# Mutating a nanobody against an excisionase family protein

The target was an excisionase family DNA binding protein from Micromonosporaceae.

Target sequence: MWTEERIRALGAVTTVATAASIFAISRSTAYELVQLNEFPVPVLRFGSRYRVPVAAIIAALHMAPAADSEEPHRTT

Starting nanobody, numbered sequentially: QVQLQESGGGLVQAGGSLRLSCAASGSTFVIVGMGWYRQAPGKLRELVAAINIIGRTSYADSVKGRFTISRDNAKNTVYLQMNSLKAEDTAVYYCNAGAFRGVRAYEYWGQGTQVTVSS

Co-folded model of the target and the binder:
Amino acid sequence: MWTEERIRALGAVTTVATAASIFAISRSTAYELVQLNEFPVPVLRFGSRYRVPVAAIIAALHMAPAADSEEPHRTT
Amino acid sequence: QVQLQESGGGLVQAGGSLRLSCAASGSTFVIVGMGWYRQAPGKLRELVAAINIIGRTSYADSVKGRFTISRDNAKNTVYLQMNSLKAEDTAVYYCNAGAFRGVRAYEYWGQGTQVTVSS
Repeated sequence: MWTEERIRALGAVTTVATAASIFAISRSTAYELVQLNEFPVPVLRFGSRYRVPVAAIIAALHMAPAADSEEPHRTT
Repeated sequence: QVQLQESGGGLVQAGGSLRLSCAASGSTFVIVGMGWYRQAPGKLRELVAAINIIGRTSYADSVKGRFTISRDNAKNTVYLQMNSLKAEDTAVYYCNAGAFRGVRAYEYWGQGTQVTVSS
């Protein structure tokens, strides 16, 4: 089970597979999203390896549904 | 696009239980959080419960101890178990989801499902 503390303990970067586990998607889905440039956080390439910034993962997790404060606004 | 499919609403007697479900579907989106809001006639929409992808939950004070939010991340589905229902729980319940497509974040809402608690 992932917690924010355990995620921060990964260090500065982690693997696509670990990021997939955090985002609760399969490794095959994660690599497909990387291929499509649709992965939810930046993916850095170092030679033949991919790395994912842990700070970006934390930022993405903070996009939980907001508390209700007023009507949703629609200024389209 | 993410679509949210709600189910489980209806009419129930006070003191009874009901379980809401909301399934998210779509390609190339990563759901990072889901939750339930409700709105009764003449009232503001309020957060009921939310859960993020790593399992952190929050609840409105009015439902703590009676409602439980849970998730099945493999199915992108969130559940709201509602126990000890009261008349004041009568409202339209809306599923809400936060999702990424690439690095861009999006918010999605379901159509709503009516919950009516009779005395």

All structures and effects on binding described here were predicted by computer, not measured.

## I54F and V103F

The first variant put phenylalanine at two nanobody positions: Ile54 in CDR2, which packed against the target's Trp2, Thr3, Ile7 and Leu61, and Val103 in CDR3, which touched its Val41. The pair was predicted to be strongly deleterious, and the starting design remained the baseline. No reliable pose emerged, so either ring could have been too bulky.

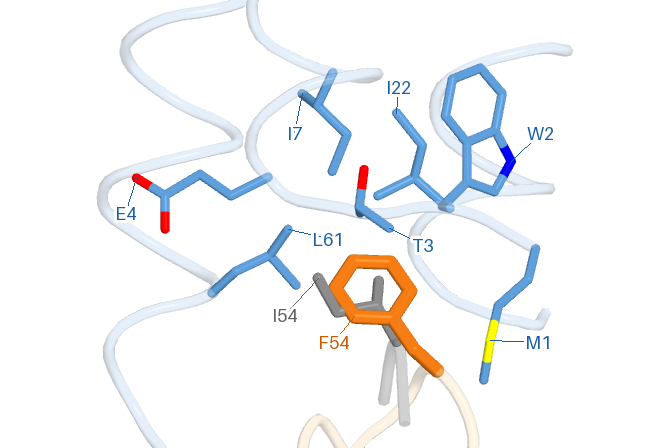
I54F, with the old side chain in gray, the new one in orange and target residues, including Trp2, Ile7 and Leu61, in blue. In every panel, a dashed line is a polar contact in that particular model; the text goes by what most predictions agree on, which may be fewer bonds.

## T28I and I54Y

Here Ile54 became tyrosine, while Thr28 in CDR1, which grazed the target's Leu33 and Glu38, became isoleucine. This too was predicted to be strongly deleterious, with no dependable pose. Aromatic residues at 54 had now appeared in both variants, suggesting limited room, though neither was tested alone.

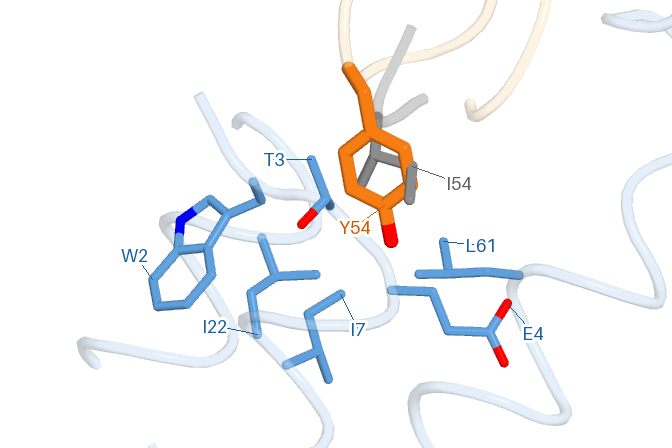
I54Y beside the target's Trp2, Ile7 and Leu61.

## I54L and G102K

Ile54 was next exchanged for its isomer leucine. Lysine replaced Gly102 in CDR3, whose backbone hydrogen-bonded to the target's Glu38. The prediction was deleterious. Leu54 kept the same partners, whereas Lys102 only packed against Glu38, without the hydrogen bonds or a salt bridge. That loss seems the likelier cause.

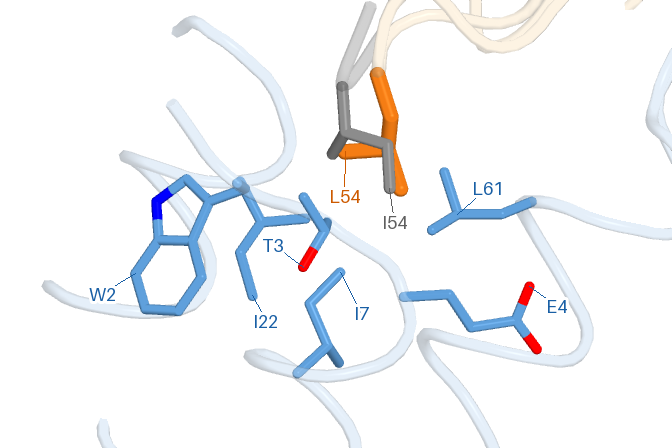
I54L among the target's Trp2, Thr3, Ile7 and Leu61.

## G98L

Gly98 in CDR3 had no persistent contact with the target. Changing it to leucine was predicted to be deleterious. Leu98 reached the target's Met63, Ala64 and Pro65, and framework residues gained contacts nearby, but the nanobody's Ile54 lost target Ile7. Filling this space may have disturbed the fit elsewhere.

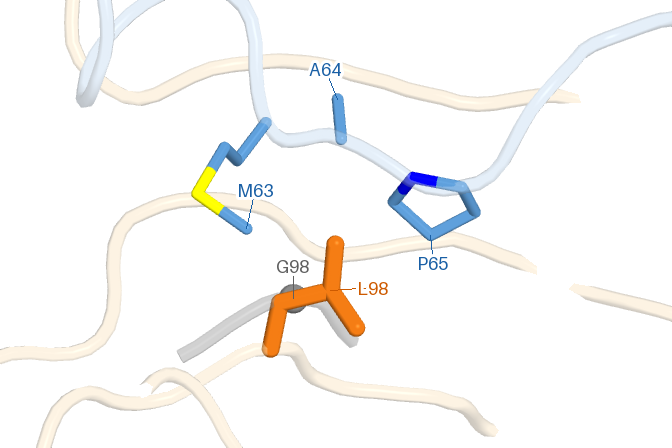
G98L next to the target's Met63, Ala64 and Pro65.

## G33A and G98S

Gly98 then became serine, and Gly33 in CDR1, which brushed the target's Pro65, became alanine. The combination was predicted to be neutral and was not kept. Ala33 packed on Pro65, while Ser98 only skimmed the target's Met63 to Pro65. Such small side chains probably added too little to matter.

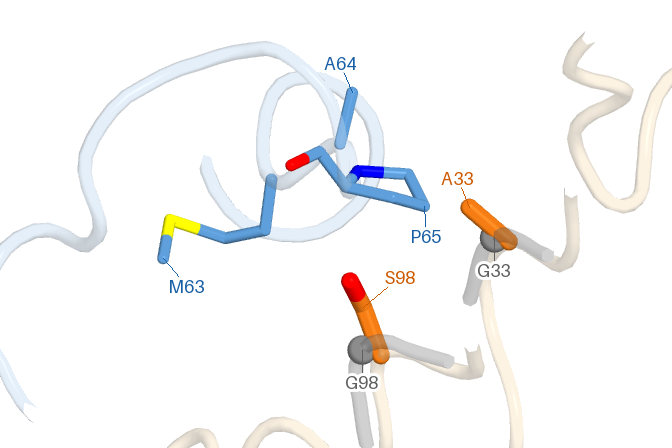
G98S and G33A near the target's Met63, Ala64 and Pro65.

## R56Q and E107Y

Arg56 in CDR2 lightly touched the target's Glu4, and Glu107 in CDR3 had no lasting partner. Replacing them with glutamine and tyrosine, respectively, was predicted to be beneficial, and this variant became the baseline. Gln56 hydrogen-bonded to Glu4. Tyr107 hydrogen-bonded to the backbone of the target's Met63 and packed on its Ala67. A ring with a hydroxyl plausibly suits this nonpolar loop better than a carboxylate, although either mutation could account for the gain.

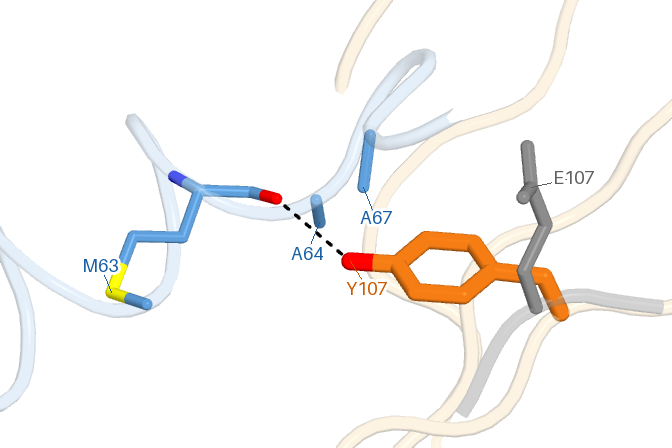
E107Y beside the target's Met63, Ala64 and Ala67.

## N52L and G102N

Leucine replaced Asn52 in CDR2, which grazed the target's Leu61, and asparagine replaced Gly102, still bonded backbone to backbone with target Glu38. The result was predicted to be strongly deleterious. Without a credible pose, the contacts offered no explanation.

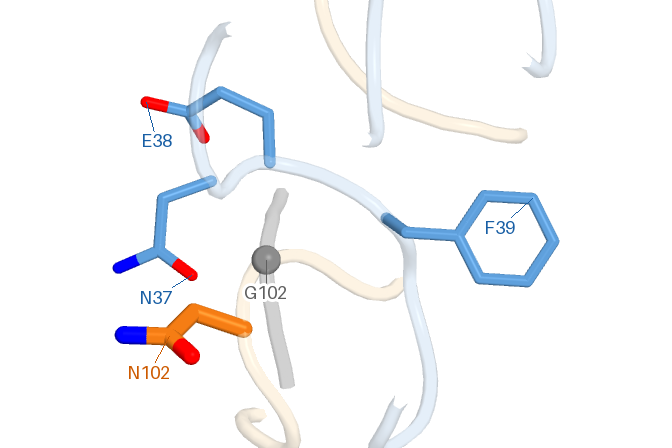
G102N near the target's Asn37, Glu38 and Phe39.

## G102I and V103Q

This variant changed two CDR3 neighbors: Gly102, paired with target Glu38, and Val103, resting on target Val41. It was predicted to be deleterious. Gln103 touched both Val41 and Pro42 of the target, but Ile102 lost the backbone hydrogen bond and only skimmed Asn37 to Phe39. A branched side chain may have hindered the close approach that glycine allowed.

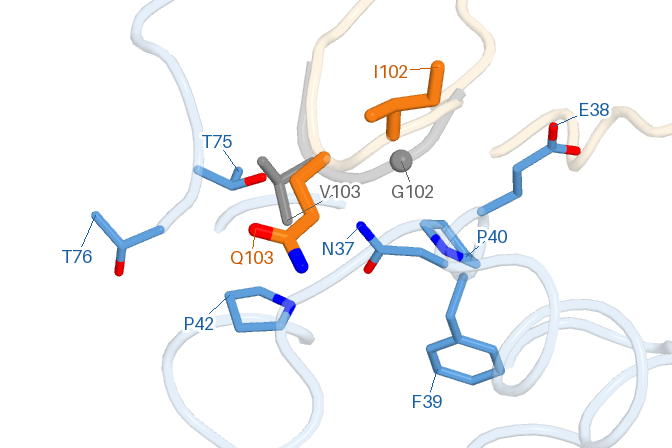
V103Q and G102I along the target's Asn37 to Pro40 and Pro42.

## R101Y

Arg101 in CDR3 lay against the target's Glu38, with which it had formed a salt bridge in the starting design. Tyrosine alone at this position was predicted to be strongly deleterious. The ring still packed on Glu38, but the nanobody's Val103 lost target Val41. Packing apparently could not substitute for a positive charge beside the carboxylate.

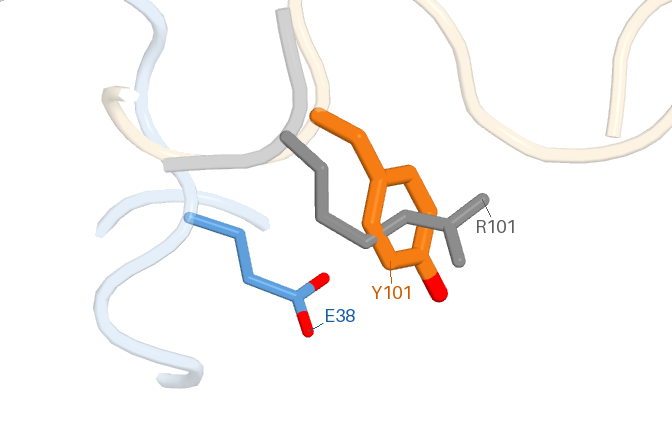
R101Y against the target's Glu38.

## F100L

Phe100 in CDR3 sat on the target's Pro40 and Ala60. Shrinking it to leucine was predicted to be beneficial, giving a new baseline. Leu100 packed on target Pro40 and Met63, and the pose shifted: the nanobody's Tyr107 gained packing and a backbone hydrogen bond with target Ala64, and Val103 reached target Pro42, though Ile54 lost target Trp2. The smaller hydrophobic side chain probably let CDR3 settle more comfortably.

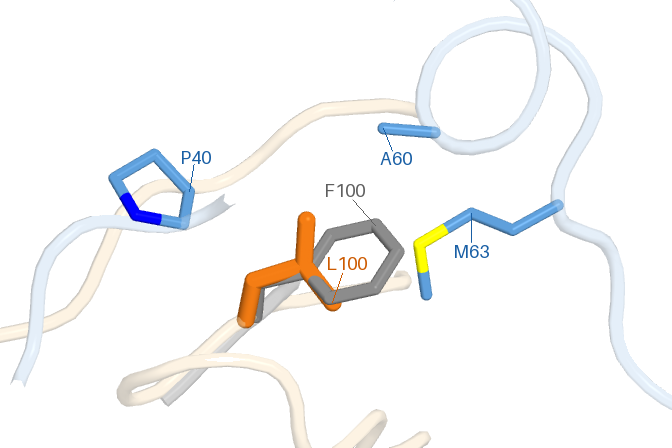
F100L among the target's Pro40, Ala60 and Met63.

## Q56K and N96Y

Gln56, hydrogen-bonded to the target's Glu4, became lysine, and Asn96 in CDR3, packed on its Pro65, became tyrosine. The predicted effect was neutral, so the baseline stood. Lys56 formed a salt bridge with Glu4 and Tyr96 stayed on Pro65. Each largely traded one interaction for another with the same partner, which may explain the lack of change.

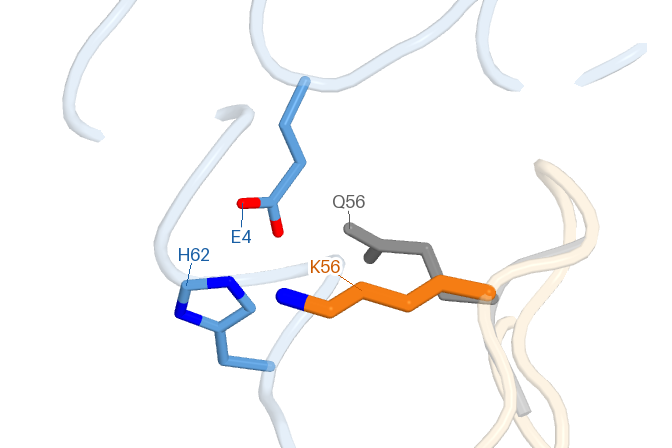
Q56K near the target's Glu4 and His62.

## R101L and Y106R

Leucine replaced Arg101, which packed and formed a salt bridge with target Glu38, while arginine replaced Tyr106 in CDR3, which brushed target Met63. Together they were predicted to be strongly deleterious. Leu101 hardly reached Glu38, Arg106 found no stable partner, and the nanobody's Tyr107 and Trp109 lost packing on target Ala64 and Pro65. As with R101Y, removing the charge opposite Glu38 was a likely contributor.

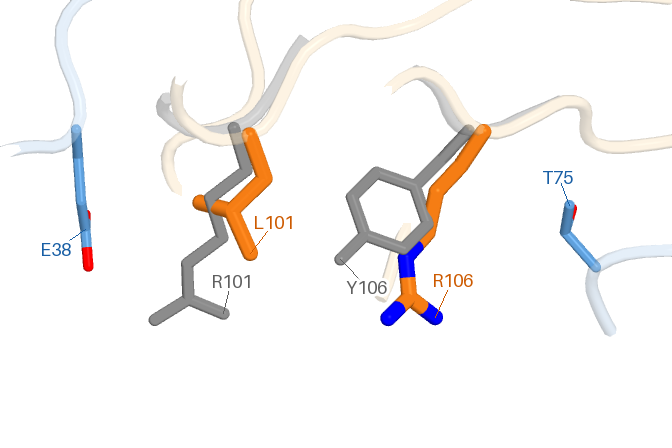
R101L and Y106R with the target's Glu38 and Thr75.

## G33I and I53V

Gly33, by now without a steady contact, became isoleucine, and Ile53 in CDR2, which packed on the target's Phe23 and Ala24, became valine. This variant was predicted to be beneficial and was carried forward. Ile33 packed on target Met63 and Pro65, and Val53 kept only Phe23. In the framework, Tyr37 hydrogen-bonded to the backbone of target Ala66 and Leu47 met Pro65, while CDR3's Val103 lost its packing. Isoleucine may have filled space that alanine could not, though the trim at 53 may also have helped.

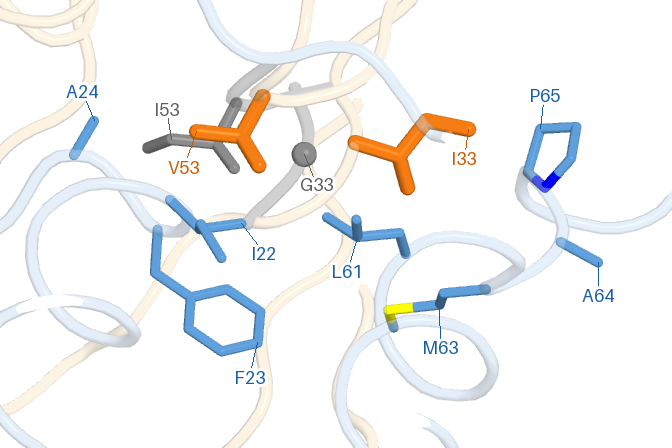
I53V and G33I with the target's Phe23, Ala24, Met63 and Pro65.

## V30F and G102I

Val30 in CDR1, nestled against the target's Phe23, Ile25 and Pro40, became phenylalanine, and Gly102, bonded to target Glu38, again became isoleucine. The prediction was strongly deleterious. Phe30 lay on target Leu33 and Glu38 instead, and the backbone of Ile102 paired with target Phe39 and Pro40. The ring may not have fitted valine's site, and the rearranged hydrogen bonds evidently did not compensate.

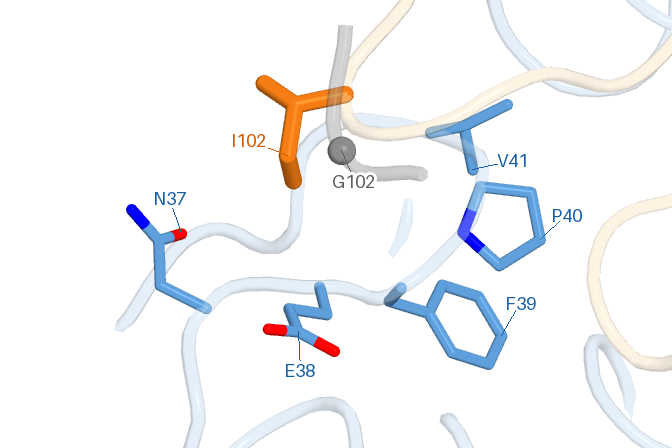
G102I along the target's Asn37 to Val41.

## Q56K and R104K

Lysine replaced both Gln56, now only grazing the target's Glu4, and Arg104 in CDR3, which had no regular partner. The exchange was predicted to be neutral and was not adopted. Neither lysine held a contact, suggesting that both positions were peripheral in this pose.

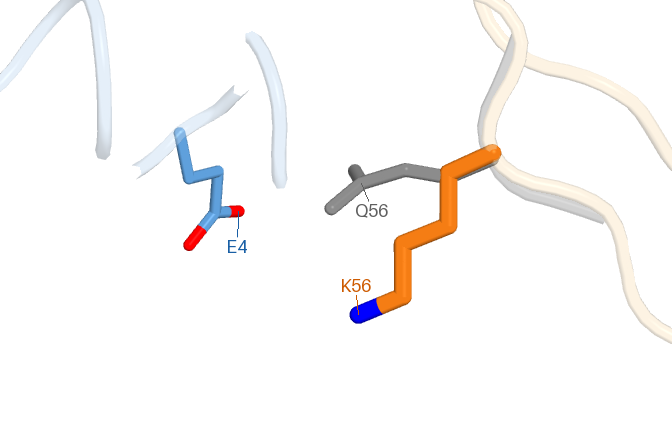
Q56K near the target's Glu4.

## G102P and Y107N

Proline replaced Gly102, the backbone partner of target Glu38. Asparagine replaced Tyr107, which covered the target's Met63 to Ala66 and hydrogen-bonded to Ala64. These mutations were predicted to be strongly deleterious. Pro102, lacking an amide hydrogen, merely packed on target Asn37 and Glu38, and Asn107 just grazed Ala66. Both losses probably contributed.

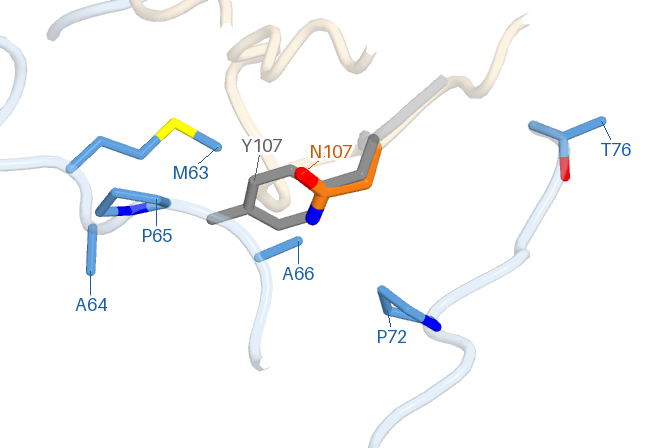
Y107N beside the target's Met63 to Ala66.

## The final design

The best design was the G33I and I53V variant, which also carried R56Q, F100L and E107Y. It was predicted to bind far better than the starting nanobody, with a confidently modelled interface.

Final sequence: QVQLQESGGGLVQAGGSLRLSCAASGSTFVIVIMGWYRQAPGKLRELVAAINVIGQTSYADSVKGRFTISRDNAKNTVYLQMNSLKAEDTAVYYCNAGALRGVRAYYYWGQGTQVTVSS

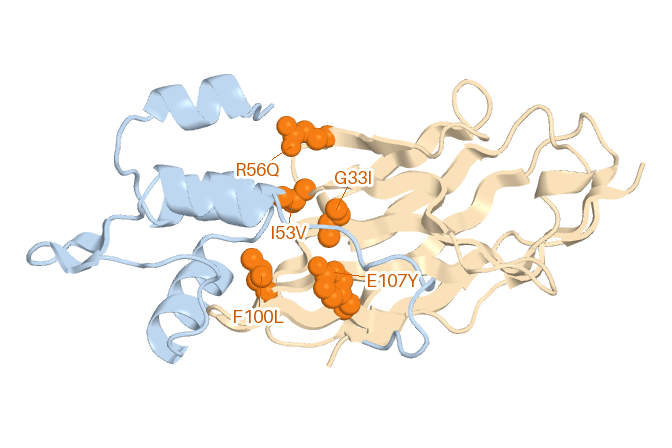
The final complex, with the target in pale blue, the nanobody in pale orange and the mutated side chains as orange spheres.

## What this target wants from a binder

The predictions favored aliphatic side chains on the target's hydrophobic surfaces: nanobody Val30 and Val53 on Phe23, Ile54 on Trp2, Ile7 and Leu61, and Leu100 between Pro40 and Met63. Leucine outperformed phenylalanine at 100, and aromatics at 30 or 54 appeared only in strongly deleterious pairs.

At the target's Glu38, they favored a positive charge from Arg101 and a backbone hydrogen bond from Gly102. Every variant replacing either was predicted to be deleterious, although position 102 was never changed alone.

Along the target's Met63 to Ala66, they favored hydrophobic packing from nanobody Ile33, Leu47 and Trp109, with Tyr37 and Tyr107 adding hydrogen bonds to the target backbone. Extra contact was not enough in itself: position 98 was better left small, and lysine at 56 brought no predicted gain.